Sequence changes in a nanobody designed against a Chloroflexota cupin protein

The target is an (S)-ureidoglycine aminohydrolase cupin domain-containing protein from Chloroflexota. The site comprises a proline-containing loop, the short helix after it, nearby strands and the C-terminal tail. All structures and effects on binding are computed estimates, untested by experiment.

Target sequence, possibly one domain of the protein: MNASRQNITSTTVSETNLDPWPIGKENILSGDAEAYGTVLWQSKDKLLCNGVWSCTAGKFNWEYTWNETFYLTQGKMTISVNNAESTEYNAGDLVFIPNGTSTTWTIIEPVRKVFHLESETPLEF

Starting nanobody: DVQLVESGGGLVQPGGSLRLSCAASESISGVKFMAWYRQGPGEQRELVAVISKGGSEGYADSVKGRFTISRDNAKNMVYLLMSNLRPEDTAVYYCNRRAGEPWGQGTQVTVSS

Predicted starting complex, target first:
């Protein structure tokens, strides 16, 4: 049995090629909200992953079934929890959203973020 | 391992149309995203279209407005309708779940005048 080897993986966030990652139609509230993303690395058990994500202007709901840490590198957006008051986030903000959170995202200026996901069940993309 | 059989490729003139089909050996009804990829000569495989379990579609900029992905979960089929084809679309086309393995043999699409 060959042991797997861990290698450093890396990307230049501003230049990372992103693939379409459509938001479910049932979650889109307004605008086109075209999302794109890529996974840089995923653990063998698929409980952890990280990567880069972007989204054009629009508004959508997202129900979290994992923990997310993200760092916003570009753009402007708001997030509200359970339809409460929105909080604005801008480039340079580090954000943590715990599993079980019901959110509404409003992308005001197209965003790009680095994310890390942690899940109790394997992540599927 | 799930097996994927792509078909429908061929030689077509610029501006022409083709419909690609993908048959999966196992149920795709629970698969969150199914996608079409392509790999041109000397190029890396790139995602060109994706469709969610609920029918939400996404497209690479290079094919947006010209390609349409669809999915028939009951028949375990994924389709790619390609219209207004260009020489740059020449590639071997593959279907898979997003970031999935293994790959099928693909189907060759050649756009030539």
């Amino acid at each position: 049995m060959n042991a797997s080897r861990q290698n450093i993986t890396s990307t230049t966030v501003s230049e990372t090629n992103l693939d379409p990652w459509p938001i479910g139609k049932e979650n889109i509230l307004s605008g086109d909200a075209e999302a794109y993303g890529t996974v840089l690395w995923q653990s063998k058990d698929k409980l952890l992953c990280n990567g880069v994500w972007s989204c054009t202007a629009g508004k959508f709901n997202w129900e979290y079934t994992w923990n997310e840490t993200f760092y916003l590198t570009q753009g402007k957006m708001t997030i509200s929890v359970n339809n409460a008051e929105s909080t604005e986030y801008n480039a340079g903000d580090l954000v943590f959203i715990p599993n079980g959170t019901s959110t509404t995202w409003t992308i005001i200026e197209p965003v790009r973020k680095v994310f890390h996901l942690e899940s109790e069940t394997p992540l599927e993309f | 391992d799930v097996q994927l059989v792509e078909s429908g490729g061929g030689l077509v003139q610029p501006g022409g149309s083709l419909r690609l089909s993908c048959a999966a050996s196992e149920s795709i009804s629970g698969v969150k995203f199914m996608a079409w990829y392509r790999q041109g000569p000397g190029e890396q495989r790139e995602l060109v279209a994706v469709i969610s379990k609920g029918g939400s579609e996404g497209y690479a900029d290079s094919v947006k407005g010209r390609f349409t992905i669809s999915r028939d979960n009951a028949k375990n089929m994924v389709y790619l309708l390609m219209s207004n084809l260009r020489p740059e679309d020449t590639a071997v086309y593959y279907c898979n779940r997003r970031a999935g393995e293994p790959w099928g043999q693909g189907t060759q699409v050649t756009v030539s005048s």

Numbering is sequential along each chain rather than by an antibody scheme. Initially, the nanobody's Phe33, Leu47, Val50, Ser56 and Arg98 gather around the target's Asp19–Lys25 segment. Each trial alters the parent sequence, meaning the best nanobody so far, and its changes are kept only where stated.

Trial 1 makes Phe33→Tyr in CDR1, Gly58→Ser in CDR2 and Arg97→Gly in CDR3, and predicted affinity falls sharply. Of the original residues, only Phe33 makes substantial contact, against target Trp21, Pro22 and Phe125. The variant has no reliable binding pose, so contacts cannot identify the cause.

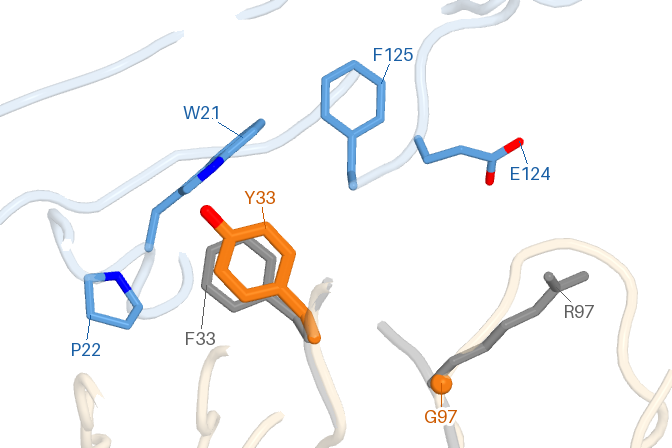
Phe33→Tyr and Arg97→Gly are overlaid on the parent pose, with old side chains gray, new ones orange, and target Trp21, Pro22, Glu124 and Phe125 blue. Each close-up shows one of several predicted models, with close polar atoms joined by dashes; some don't hold up in repeat predictions, and the text doesn't count them.

Trial 2, Lys32→Tyr in CDR1 with Glu57→Pro in CDR2, ranks better and becomes the parent sequence. Lys32 only grazes target Glu124, whereas Tyr32 rests against target Trp62 and Phe125 and forms a backbone hydrogen bond with Glu124. Binder Arg97 gains a salt bridge to target Glu124, while binder Lys64 loses one to target Glu34. Position 57 stays peripheral, so the new aromatic packing is the likelier contributor.

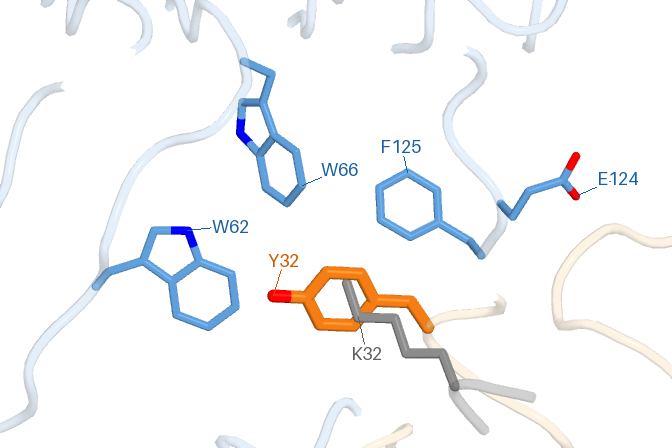
Lys32→Tyr is shown with target Trp62, Glu124 and Phe125.

Trial 3 combines Phe33→Leu with the CDR2 changes Ser52→Gly and Ser56→Asp, and ranks far worse. No dependable pose emerges. Leucine lacks the ring that meets target Trp21, and aspartate may disrupt Ser56's hydrogen bond to the target Lys25 backbone.

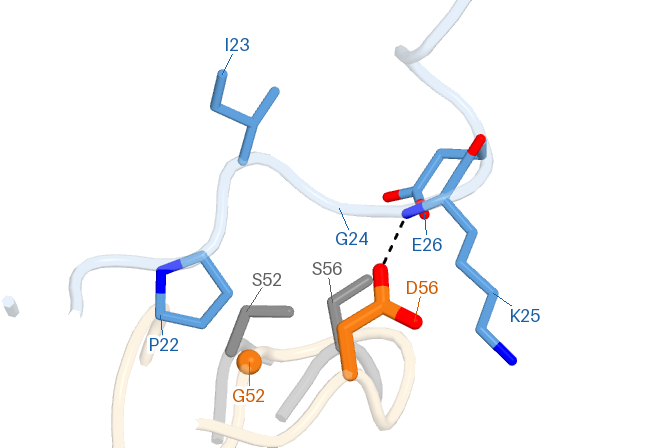
Ser56→Asp and Ser52→Gly appear beside target Pro22 through Glu26.

With Phe33→Tyr and Arg98→Ile in trial 4, predicted affinity rises, and both are kept. Tyr33 preserves the ring contacts and adds hydrogen bonds to the backbone of target Trp21 and Pro22. In CDR3, Ile98 gives up arginine's hydrogen bonds but still touches target Trp21 and Phe125, a surface that plausibly suits a nonpolar side chain. Binder Tyr32 also gains a bond to the target Gly24 backbone. Either change could be responsible.

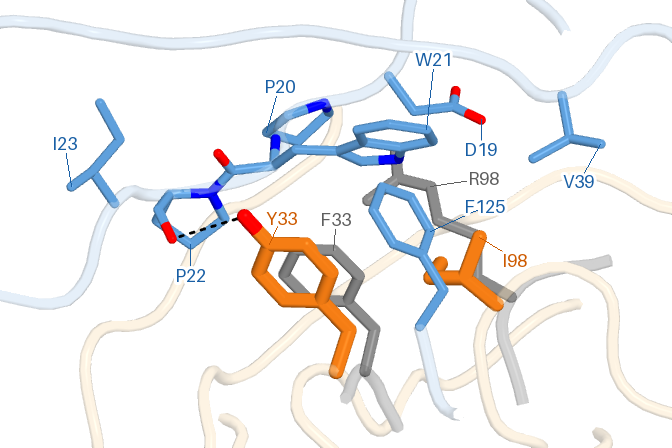
Arg98→Ile and Phe33→Tyr are drawn with target Trp21, Pro22 and Phe125.

Trial 5 introduces Gly30→Ser, Ser52→Thr and Gly100→Ser, one in each CDR, and ranks far better, becoming the parent sequence. The glycines offer little contact, whereas Ser30 and Ser100 hydrogen-bond to target Glu124 and Lys46, respectively. Thr52, with its extra methyl group, sits against target Pro22, which serine only brushes. These small additions may act together.

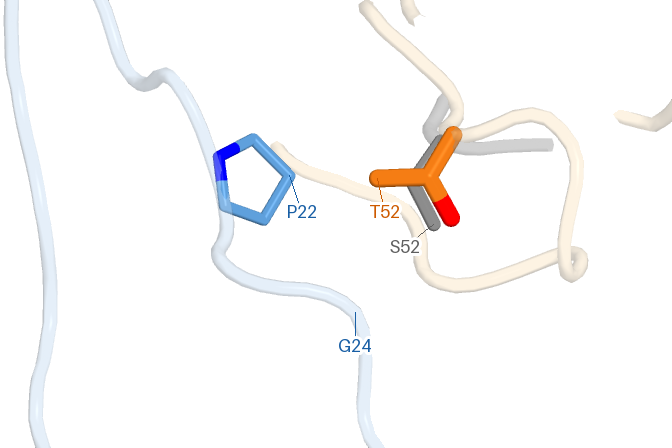
Ser52→Thr is shown beside target Pro22 and Gly24.

Trial 6 makes Val31→Phe, Tyr32→Phe and Thr52→Asn; predicted affinity falls steeply, and the binder cannot be placed reliably. Possible causes are added bulk in CDR1, loss of Tyr32's hydrogen bond to target Gly24, and a polar amide against target Pro22.

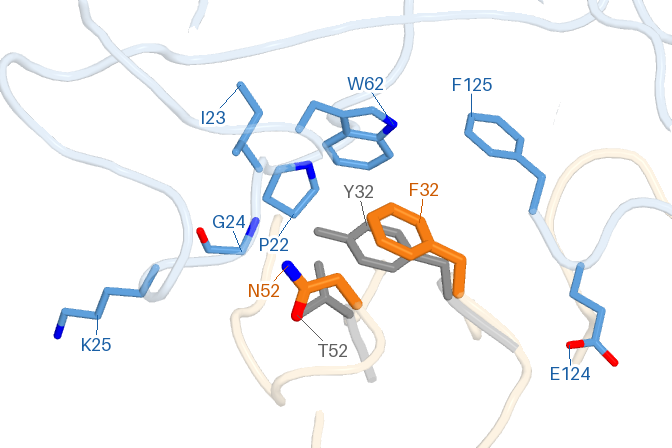
Tyr32→Phe and Thr52→Asn are overlaid on the parent pose near target Pro22, Gly24 and Trp62.

Ser56→Asn with Ile98→Tyr, in trial 7, ranks far worse and leaves the pose uncertain. Ser56 lies close against target Gly24 and Lys25, and Ile98 against target Trp21, so the larger replacements may fit poorly.

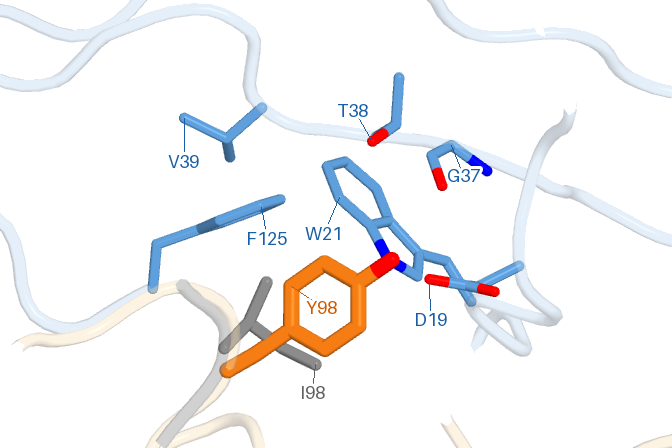
Ile98→Tyr is overlaid on the parent pose near target Trp21, Val39 and Phe125.

In trial 8, Tyr32→Lys, Ser56→Asn and Gly58→Glu lower predicted affinity greatly, with no trustworthy pose. Lysine removes the ring against target Trp62, but the starting design docks with Lys32, so the CDR2 changes probably contribute.

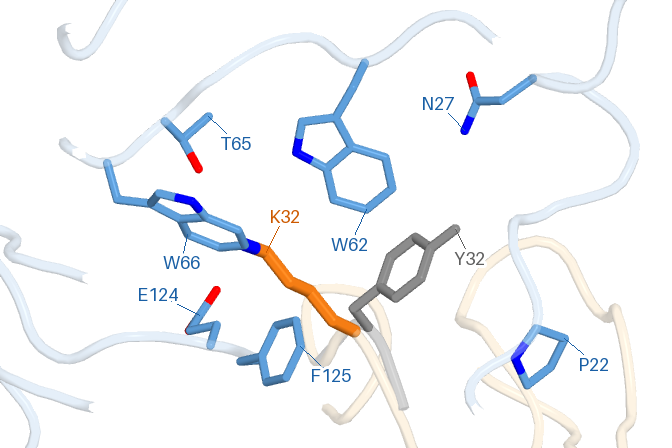
Tyr32→Lys is overlaid on the parent pose near target Trp62, Glu124 and Phe125.

Trial 9 pairs Tyr32→Phe with Ala99→Gly and ranks far worse. The pose shifts, carrying Phe32 to target Glu118, Ser119 and Glu120, and Gly99 loses alanine's contact with target Val39. The tyrosine hydroxyl, the alanine methyl or both may help fix the nanobody's orientation.

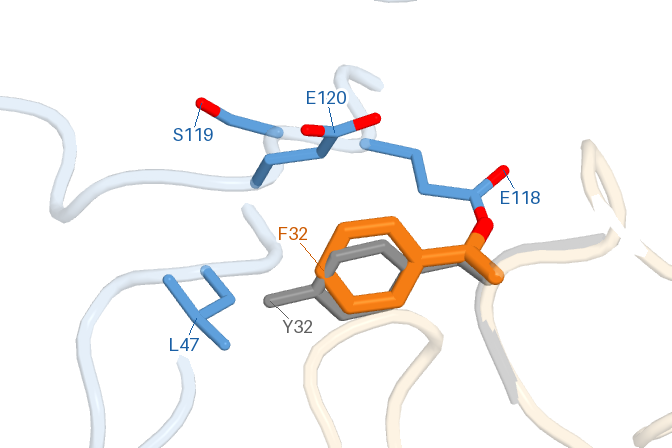
Tyr32→Phe is shown near target Glu118 through Glu120, with the parent overlaid on the new pose.

After Tyr33→Phe and Gly58→Ser in trial 10, predicted affinity falls. Ser58 gains contact with target Pro22, but Phe33 lacks tyrosine's bonds to the target backbone, and binder Ser100 releases target Lys46. This supports a role for the Tyr33 hydroxyl without isolating it.

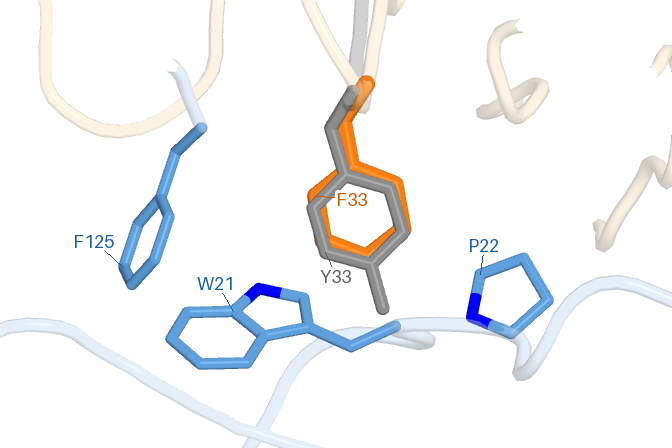
Tyr33→Phe appears with target Trp21, Pro22 and Phe125.

Trial 11 alters CDR2 with Gly54→Asn, Pro57→Phe and Gly58→Trp, and ranks far worse. Asn54 bonds to target Glu26, and Trp58 covers target Pro20 and Pro22. However, binder Val50 loses its contact with Pro20 and Thr52 with Pro22, suggesting that the added bulk displaces existing packing.

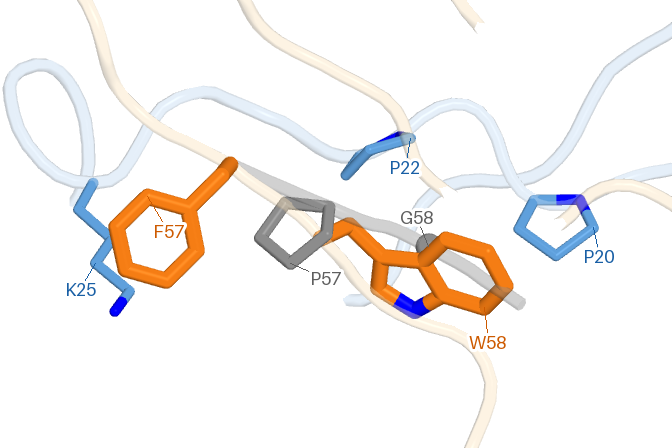
Gly58→Trp and Pro57→Phe are drawn with target Pro20, Pro22 and Lys25.

Trial 12, Gly58→Asn with Ile98→Glu, brings a large fall in predicted affinity. There is no reliable pose to interpret, but replacing a nonpolar contact on target Trp21 with a carboxylate is probably costly.

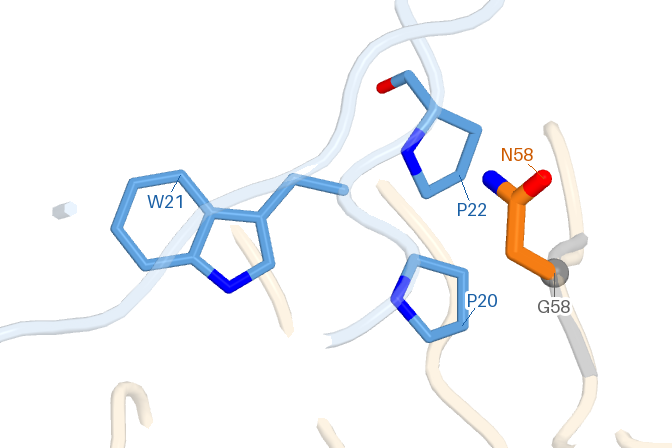
Gly58→Asn is overlaid on the parent pose near target Pro20, Trp21 and Pro22.

Tyr32→Ile and Tyr33→Met together rank worse in trial 13. Both still meet target aromatics, Ile32 at Trp66 and Phe125 and Met33 at Trp21. The tyrosines' bonds to the target loop backbone disappear, suggesting that nonpolar contact replaces only part of their contribution.

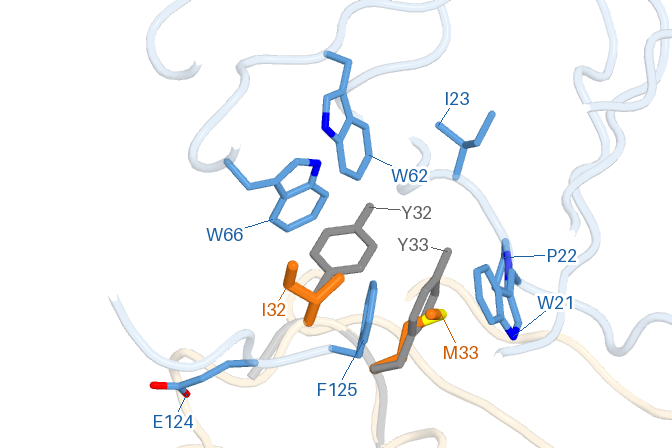
Tyr32→Ile and Tyr33→Met appear with target Trp21, Trp62, Trp66 and Phe125.

Trial 14 makes Val31→Thr, Ile98→His and Ser100→Arg, and predicted affinity falls sharply. Thr31 and His98 gain hydrogen bonds to target Glu124 and Trp21, respectively. Arg100, however, puts a positive charge beside target Lys46, serine's former partner. Repulsion, along with lost contacts at binder Ser30 and Ala99, may outweigh the gains.

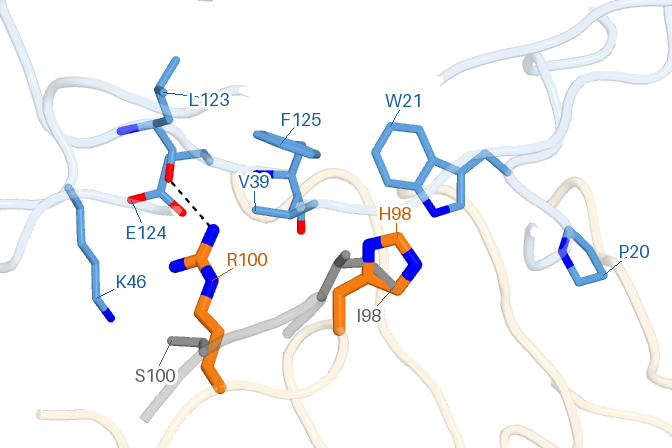
Ser100→Arg and Ile98→His are shown with target Trp21, Lys46 and Leu123.

Trial 15, Ser30→Asp with Ala99→Arg, ranks worse. Arg99 still touches target Val39, but Asp30 loses serine's bond to target Glu124, perhaps because the carboxylates repel. Binder Tyr32 and Arg97 also lose their bonds to the backbone of the target's tail.

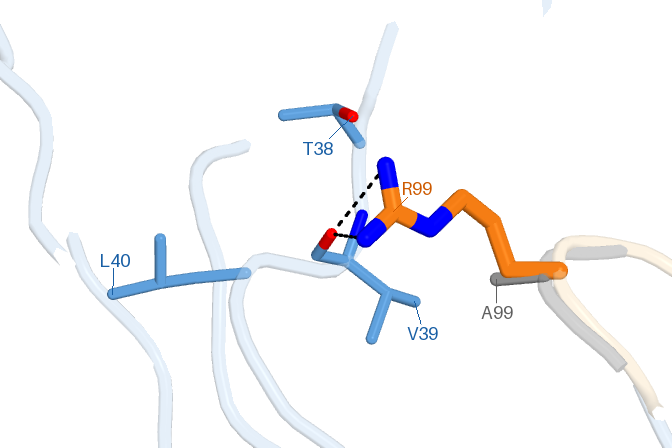
Ala99→Arg is drawn beside target Thr38, Val39 and Leu40.

With Thr52→Ser, Ser56→Gly and Tyr59→Ile in trial 16, predicted affinity falls greatly. Ser52 only skims target Pro22, Gly56 gives up serine's hold on target Gly24 and Lys25, and framework Leu47 leaves target Pro20. Position 59 remains marginal, so the trimmed side chains at 52 and 56 are the likelier cause.

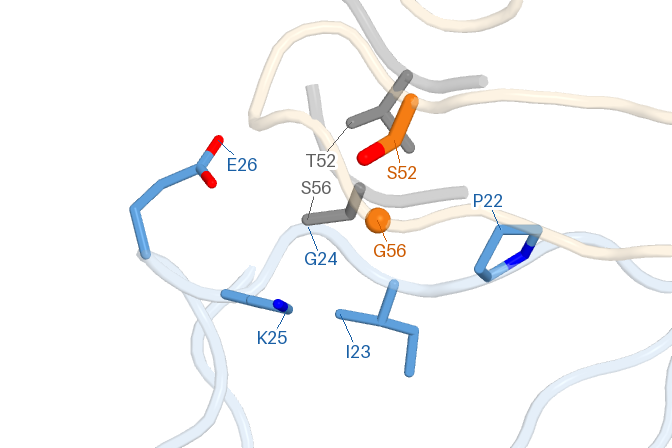
Ser56→Gly and Thr52→Ser appear beside target Pro22 through Glu26.

Trial 17 combines Tyr33→Trp and Thr52→Trp, and ranks worse. Trp33 keeps the ring contacts but loses the bond to the target Trp21 backbone, while Trp52 trades target Pro22 for Gly24, Glu26 and Trp62. Despite new contacts elsewhere, binder Ser30, Tyr32 and Arg97 lose existing hydrogen bonds, possibly as the interface adjusts to the larger rings.

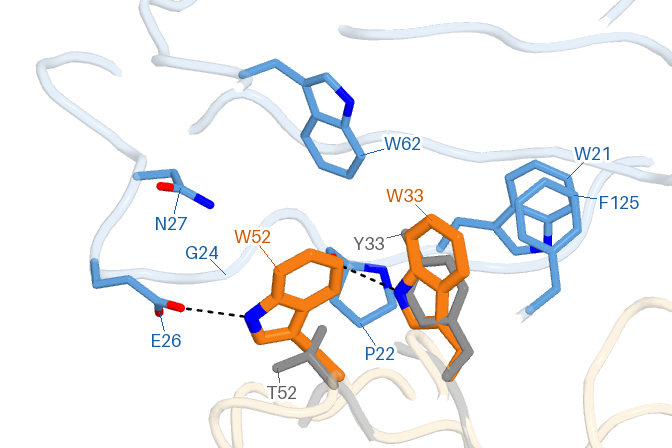
Tyr33→Trp and Thr52→Trp are shown with target Trp21, Pro22, Glu26 and Trp62.

The best design is that of trial 5, which ranks far better than the start and has a confidently predicted interface. It carries Gly30→Ser, Lys32→Tyr, Phe33→Tyr, Ser52→Thr, Glu57→Pro, Arg98→Ile and Gly100→Ser.

Final nanobody: DVQLVESGGGLVQPGGSLRLSCAASESISSVYYMAWYRQGPGEQRELVAVITKGGSPGYADSVKGRFTISRDNAKNMVYLLMSNLRPEDTAVYYCNRIASEPWGQGTQVTVSS

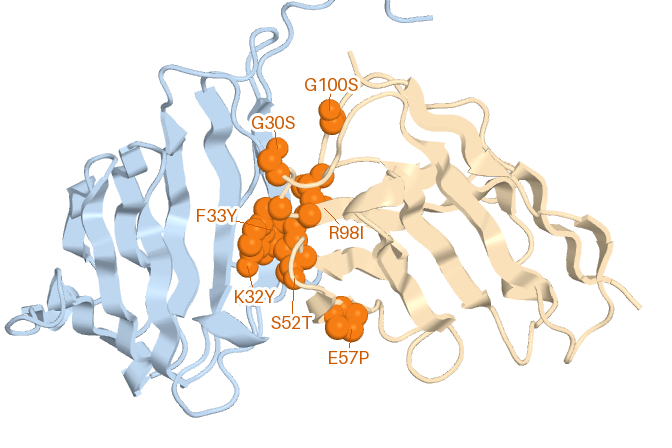
The final complex shows the target in pale blue and the binder in pale orange, with side chains that differ from the start as orange spheres.

The predictions favor tyrosines at binder positions 32 and 33, which combine packing against target Trp21, Pro22, Trp62 and Phe125 with hydrogen bonds to the loop backbone. Around them, they favor aliphatic or compact side chains: Leu47, Val50 and Thr52 on the target prolines, Ile98 on target Trp21 and Ala99 on target Val39. Serines at 30, 56 and 100 supply small hydrogen-bonding partners for target Glu124, the Lys25 backbone and Lys46. Because every trial combines changes, these preferences are inferences. On that basis, the predictions disfavor removing either tyrosine hydroxyl, enlarging Gly58, resizing Thr52 or Ser56, putting polar groups at 98, and placing like charges beside target Lys46 or Glu124.